Client: Here are the sequences.

Target, a thioredoxin family protein from Peptococcus simiae: METVAFSEDYLEGTVLLFFAGEDCGLCNGMRMKTERVLADRDLRLMEVDLAAVPQLRGTFGVFSFPTLLLLQDGRELVRTAGFFDFGPLEKTLDALGL

Starting nanobody: QVQLVESGGGLVQAGGSLRLSCTASGRTSDINNSAWFRQAPGKEREFLATVNFYFDITYYMDSVKGRFTISRDKGKNTVYLQMDSLKPEDTAVYYCTAVQLRRSLKWYWGQGTQVTVSS

The two are predicted to dock like this:
């Protein structure tokens, strides 16, 4: 999972964004689980560097960690935080043919 | 294009208050969120607070939490920073930002307004 600052990135298409904090004990486990659960899908998965660009907390409405967001062309389709619930995410990805 | 203009800066005594304004003009309909930053002489630019326009949820850095309040007036395309209990350490140029979230992030910055807090 690549970490991005998002200062000049385009959100074209479907992307899954992962958000972690520096002192987040649950984050490593959820990062690994996300990568495992989505291993067979053709999906861009990126971790957003909120330490580098704190304003992105406002941009994506992320105020707790960890958080996982599915976006399509910049529009939020699915959000899960804490202990991730992958059910709605996978259902949405199935509907999109991803 | 979006243009941002800050106003409301000035000289104030320690313990006092100021309210900064950031007015957006141009193609403002897709602004997703705004924020305030500051830069003191010889220091790096510091993020202070942000407000998300869809959820109306705010986030503050610990250094200003409880003293500063970010808010907006939807009808005037204006974001405010209410600064209370000002300290000499708050002396800086204050900048507002806005982000449009479409297929990419478009960042806009104002020119800044000076705040000077005397002891």
């Amino acid at each position: 999972m690549e970490t991005v600052a998002f200062s000049e990135d385009y959100l074209e298409g479907t992307v899954l964004l992962f958000f972690a904090g520096e002192d987040c004990g649950l984050c490593n486990g959820m990062r690994m689980k996300t990568e495992r659960v989505l291993a067979d899908r053709d999906l861009r998965l990126m971790e957003v560097d909120l330490a580098a660009v704190p304003q992105l907390r406002g941009t994506f409405g992320v105020f707790s960690f960890p958080t996982l967001l599915l976006l399509q062309d910049g529009r939020e389709l699915v959000r899960t935080a804490g202990f991730f619930d992958f059910g709605p995410l996978e259902k949405t990805l199935d509907a999109l043919g991803l | 294009q979006v243009q941002l203009v800050e106003s409301g800066g000035g000289l104030v005594q320690a313990g006092g208050s100021l309210r900064l304004s950031c007015t957006a003009s141009g193609r403002t309909s897709d602004i997703n969120n705004s924020a305030w930053f500051r830069q003191a002489p010889g220091k790096e630019r510091e993020f202070l607070a942000t407000v998300n326009f869809y959820f109306d949820i705010t986030y503050y850095m610990d250094s200003v939490k409880g003293r500063f309040t970010i808010s907006r007036d939807k009808g005037k395309n204006t974001v405010y920073l209410q600064m209370d209990s000002l300290k000499p350490e708050d002396t800086a140029v204050y900048y507002c930002t806005a982000v449009q979230l479409r297929r990419s992030l478009k960042w806009y910055w104002g020119q800044g307004t000076q705040v000077t807090v005397s002891s």

How does the nanobody sit?

Consultant: All structures here are computed, and every binding change reflects a prediction model's assessment of the interface. Numbering runs sequentially along each chain. The nanobody covers the target's helix from Pro54 to Phe60, with binder Asn33 hydrogen-bonding to target Thr59. CDR2 reaches target Gly61 and Phe63, while CDR3 meets target Phe6, Leu11 and Glu12. Each candidate is compared with the parent, the best design so far.

Client: Is the S104G candidate a weaker or stronger partner?

Consultant: Much weaker, it appears, so the parent stays. Ser104 in CDR3 only grazes target Asp9 and Leu11, yet the candidate has no reliable pose. Those faint contacts don't explain the drop.

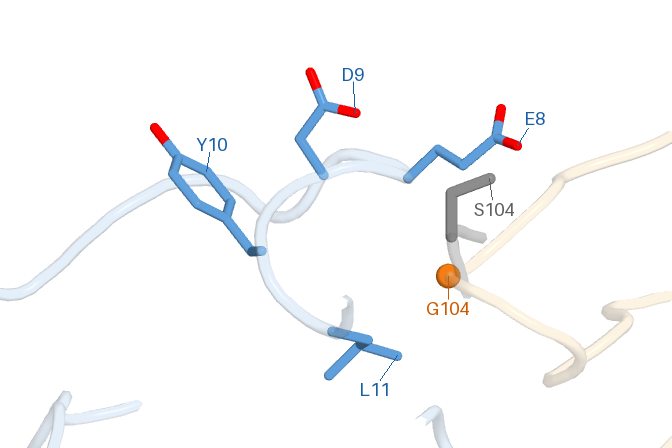
S104G near target Asp9 and Leu11, with the old side chain gray, the new one orange and target residues blue. These views use one predicted model apiece and draw its polar contacts as dashes; a bond that most other predictions lack is treated as absent in the text.

Client: Are N33S and L105I together likely to hurt the interaction?

Consultant: No, they should help greatly, and this becomes the parent. In CDR1, Ser33 keeps Asn33's contact with target Gly58 but loses Thr59. In CDR3, Leu105 touched target Phe6, whereas Ile105 also reaches Leu11 and Phe60. Its branched shape may suit that hydrophobic patch, though neither mutation is tested alone.

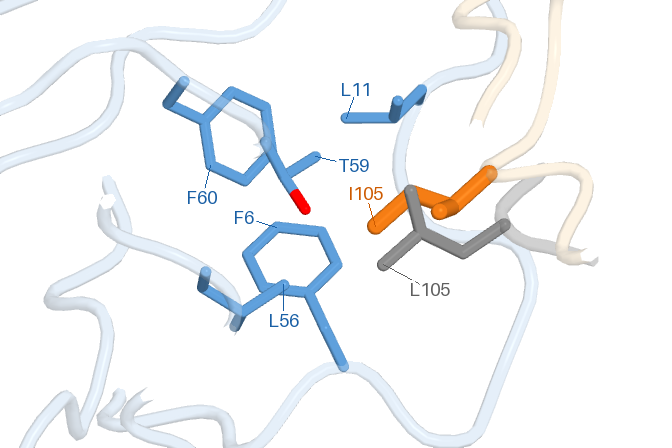
L105I among target Phe6, Leu11 and Phe60.

Client: Should F55I with I57T be avoided?

Consultant: Yes, predicted binding drops sharply, with no dependable pose. In the parent's CDR2, Phe55 rests against target Gly61 and Arg79, and Ile57 against Phe63. Both side chains shrink, so either could be responsible.

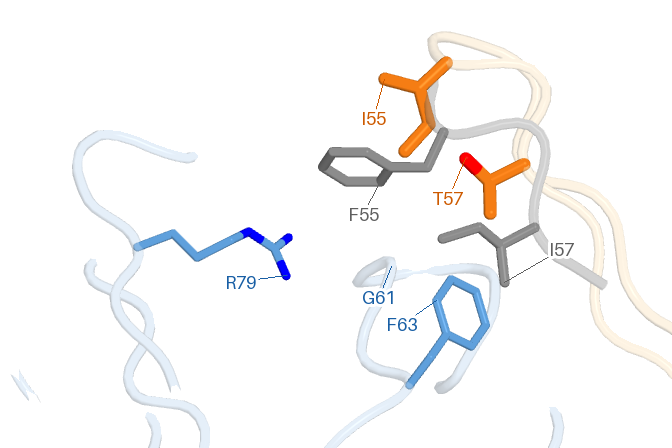
F55I and I57T beside target Gly61, Phe63 and Arg79.

Client: Do Y59E and I105M make a weaker or stronger partner?

Consultant: Far weaker, it appears, and no convincing pose emerges. The pair removes the CDR2 ring lying against target Arg57 and puts flexible methionine at the hydrophobic patch. Their effects can't be separated.

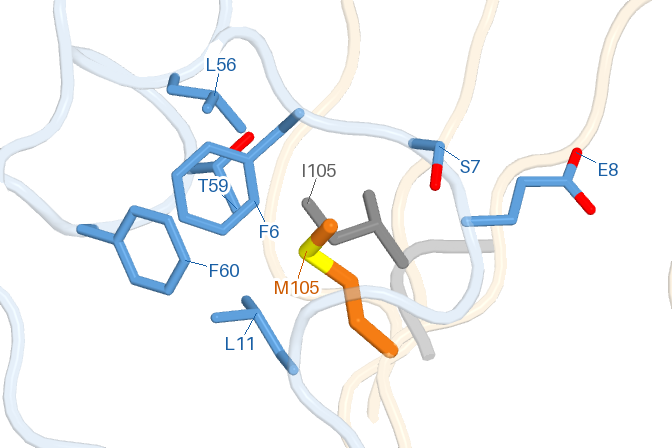
I105M near target Phe6, Leu11 and Phe60.

Client: Is F55I alone likely to hurt?

Consultant: Yes, it likely hurts badly. Ile55 only brushes target Gly61 and loses Phe55's contact with Arg79, while binder Asn52 slips from target Gly58 and Gly61. A flat ring probably covers the glycine backbone and arginine side chain better.

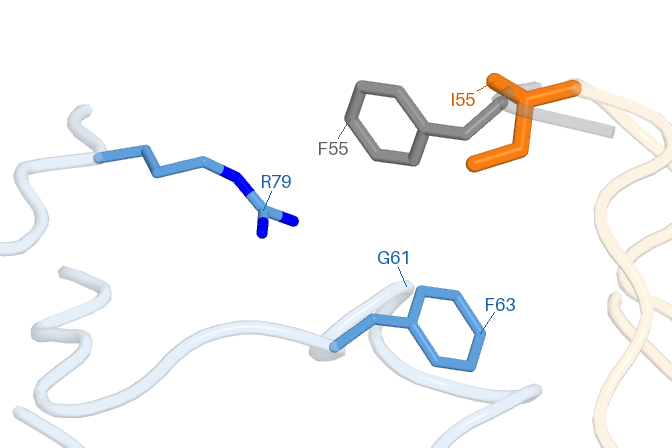
F55I beside target Gly61 and Arg79.

Client: Should Y59V with W107M be avoided?

Consultant: Yes, expected binding falls steeply, leaving no reliable pose. Trp107 in CDR3 only skims target Phe6, Leu56 and Thr59, so losing Tyr59's packing against target Arg57 is the likelier, though unproven, cause.

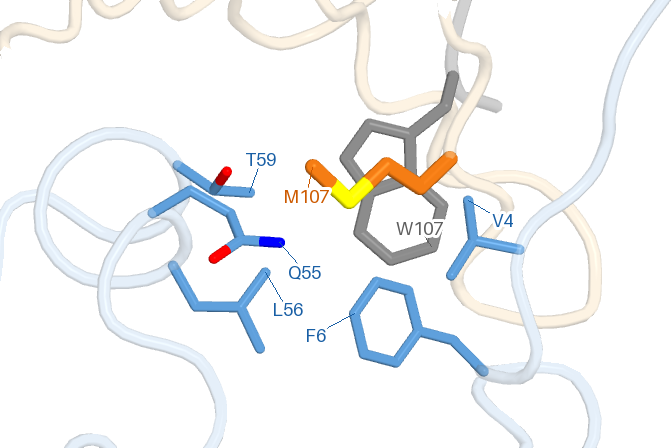
W107M near target Phe6, Leu56 and Thr59.

Client: Is the S33Q candidate weaker or stronger?

Consultant: Much weaker, by prediction, and it can't be placed confidently. Ser33 sits against target Gly58, where the helix probably leaves too little room for glutamine's longer side chain.

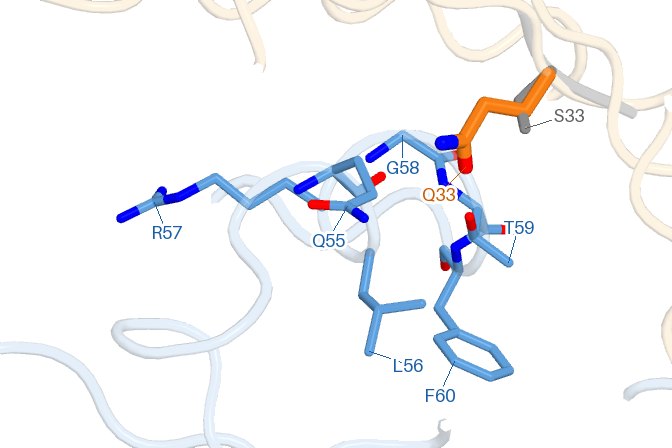
S33Q near target Gly58 and Thr59, with the candidate laid onto the parent's pose.

Client: Is S104G with W107T likely to hurt?

Consultant: No, the interaction probably stays the same, and the parent is retained. Gly104 trades serine's glancing contacts for a backbone hydrogen bond with target Glu8, and Thr107, like the tryptophan, hardly touches the target. The effect of Gly104 seems to depend on its surroundings.

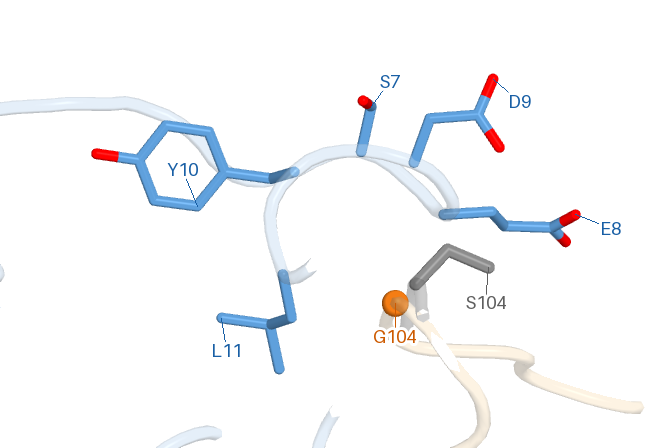
S104G beside target Glu8, Asp9 and Leu11.

Client: Should F55V be avoided?

Consultant: Yes, modelled binding drops heavily. Val55 holds neither of Phe55's target partners, Gly61 and Arg79. Like isoleucine, it is hydrophobic but apparently lacks the ring's reach.

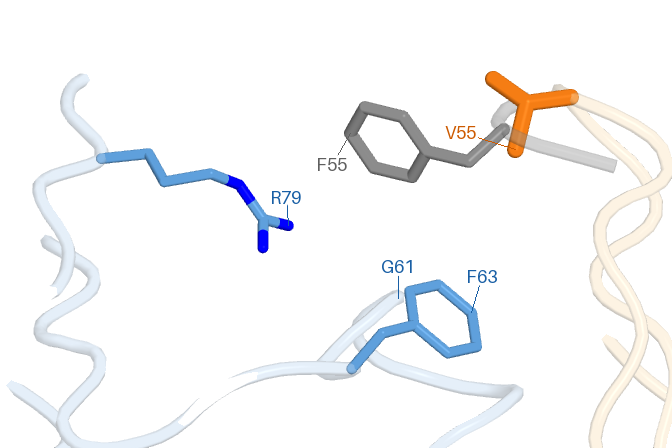
F55V near target Gly61 and Arg79.

Client: Do F55W and I105T make a weaker or stronger partner?

Consultant: Weaker, it appears. Trp55 preserves the contacts with target Gly61 and Arg79, but Thr105 gives up isoleucine's hydrophobic packing, and binder Arg103 loses its salt bridge to target Glu12. That points to the smaller, polar threonine, without isolating it.

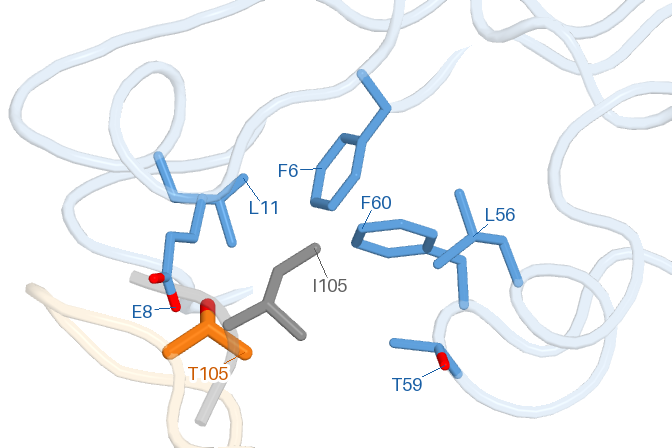
I105T near target Phe6, Glu8, Leu11 and Phe60.

Client: Is T50W likely to hurt?

Consultant: Yes, it likely hurts severely, and no credible pose remains. Thr50 in CDR2 lies against target Gly58, so a bulky indole presumably collides with the helix.

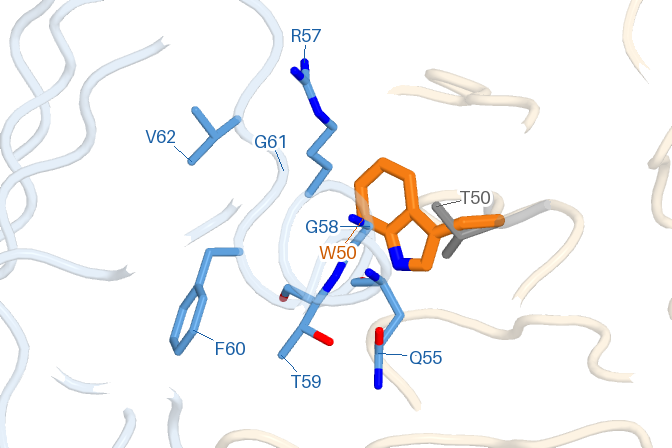
T50W near target Arg57 and Gly58, with the candidate laid onto the parent's pose.

Client: Should V99D be avoided?

Consultant: No, it boosts predicted binding and becomes the parent. Val99 in CDR3 scarcely reached target Thr59, whereas Asp99 packs against it and forms a hydrogen bond. A carboxylate is a natural acceptor for threonine's hydroxyl, which may explain the gain. Binder Ile105 now touches that threonine too.

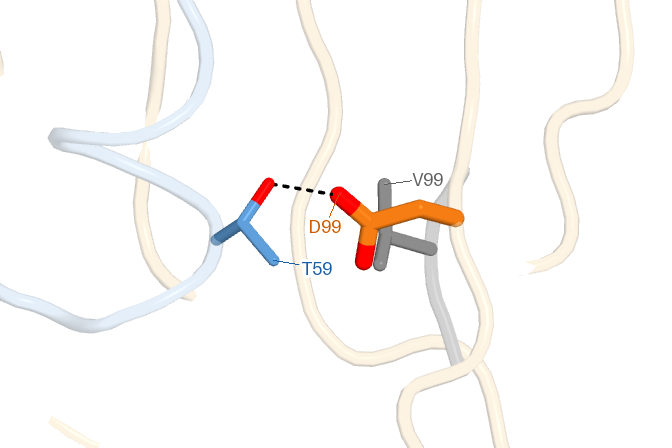
V99D beside target Thr59.

Client: Is the K106N candidate weaker or stronger?

Consultant: Apparently neither, so Lys106 stays. Neither side chain makes lasting contact from this CDR3 position, and the charge seems to matter little.

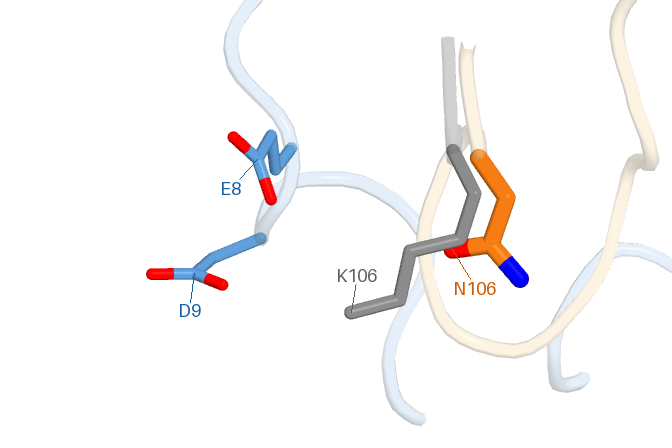
K106N near target Glu8 and Asp9.

Client: Are S33A and S104G together likely to hurt?

Consultant: No, the interaction probably stays the same, as does the parent. Ala33 meets target Gly58 just as serine does, suggesting the hydroxyl is dispensable. Gly104 replaces serine's packing against target Glu8 with a backbone hydrogen bond, while binder Arg103 loses one to target Asp73.

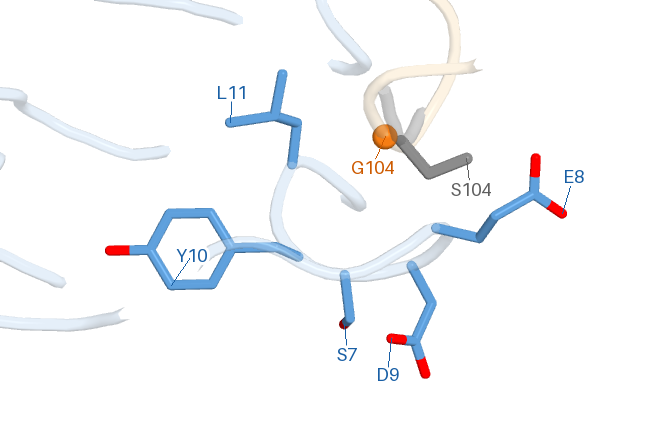
S104G beside target Glu8.

Client: Should I57E with W107S be avoided?

Consultant: No, expected binding improves, making this the parent. Glu57 lies against target Phe63 as isoleucine did, while Ser107 abandons tryptophan's packing against target Gln55 and Leu56. The contacts don't explain the gain, and neither mutation can be credited alone.

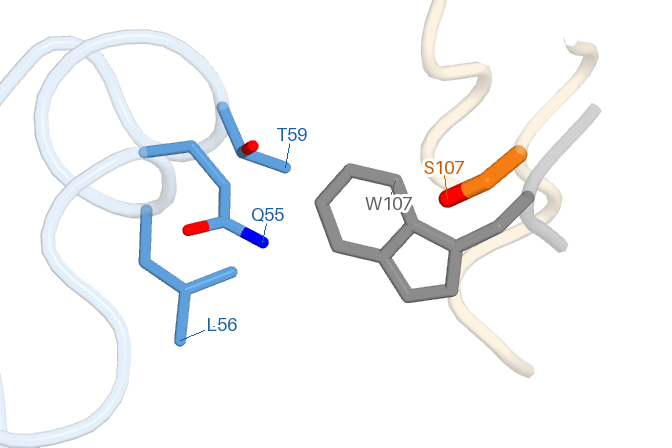
W107S near target Gln55 and Leu56.

Client: Do N52T and E57I make a weaker or stronger partner?

Consultant: Far weaker, it appears. In CDR2, Thr52 keeps asparagine's hydrogen bond to the backbone of target Gly58 but loses Gly61, and Ile57 still meets target Phe63. Binder Phe55 comes away from target Gly61 and Arg79. Since earlier parents carry Ile57, I suspect Asn52 helps seat the loop, though the reversal could contribute.

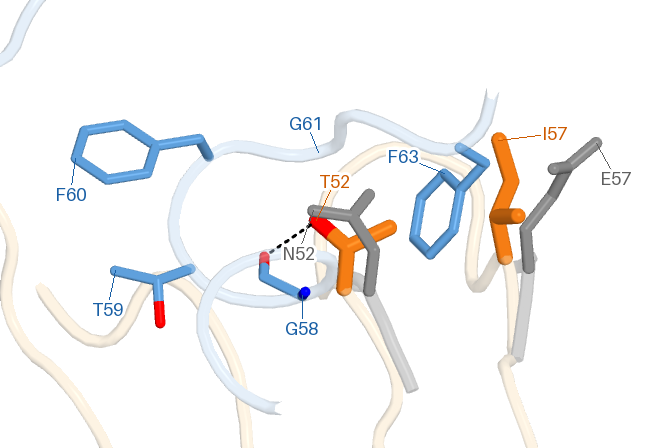
N52T and E57I near target Gly58, Gly61 and Phe63.

Client: Are S33G and I105N together likely to hurt?

Consultant: Yes, they likely hurt greatly, with no trustworthy pose. Glycine removes the side chain facing target Gly58, and polar asparagine replaces the isoleucine packed against target Phe6, Thr59 and Phe60. Either could be costly.

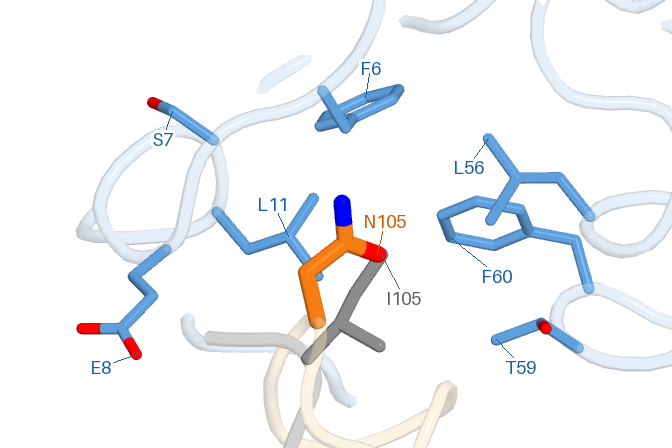
I105N near target Phe6, Thr59 and Phe60, with the candidate laid onto the parent's pose.

Client: Which design is best overall?

Consultant: The one carrying N33S, I57E, V99D, L105I and W107S. It has a confidently modelled interface and is predicted to bind far better than the start.

Final nanobody: QVQLVESGGGLVQAGGSLRLSCTASGRTSDINSSAWFRQAPGKEREFLATVNFYFDETYYMDSVKGRFTISRDKGKNTVYLQMDSLKPEDTAVYYCTADQLRRSIKSYWGQGTQVTVSS

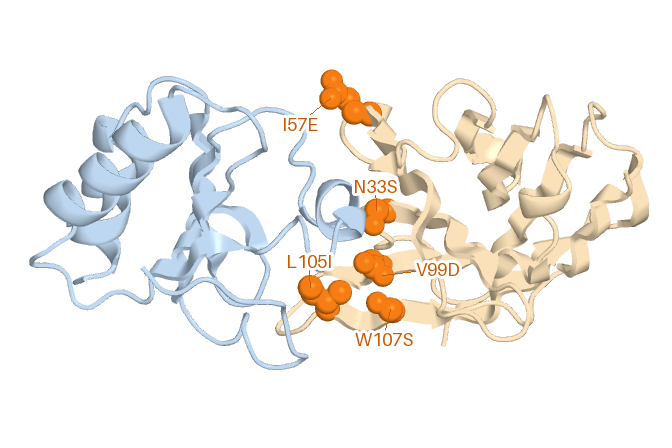
The final complex, with the target pale blue, the binder pale orange and side chains that differ from the start as orange spheres.

Client: What does this target want from a binder?

Consultant: The predictions favor small side chains facing target Gly58, namely Ser33 or Ala33 and Thr50, plus Asp99 to hydrogen-bond with target Thr59. They favor an aromatic ring at binder position 55, across target Gly61 and Arg79. On evidence from paired mutations, they also favor Ile105 against target Phe6 and Phe60, Asn52 at the backbone of target Gly58, and Tyr59 against target Arg57. Binder Arg103 supplies a salt bridge to target Glu12, though it is never varied, and binder positions 106 and 107 look tolerant.

On the binder, the predictions argue against glutamine at 33, tryptophan at 50, branched aliphatic residues at 55 and, less certainly, polar residues at 105. Gly104 is neutral in some combinations and very costly on its own in the starting design.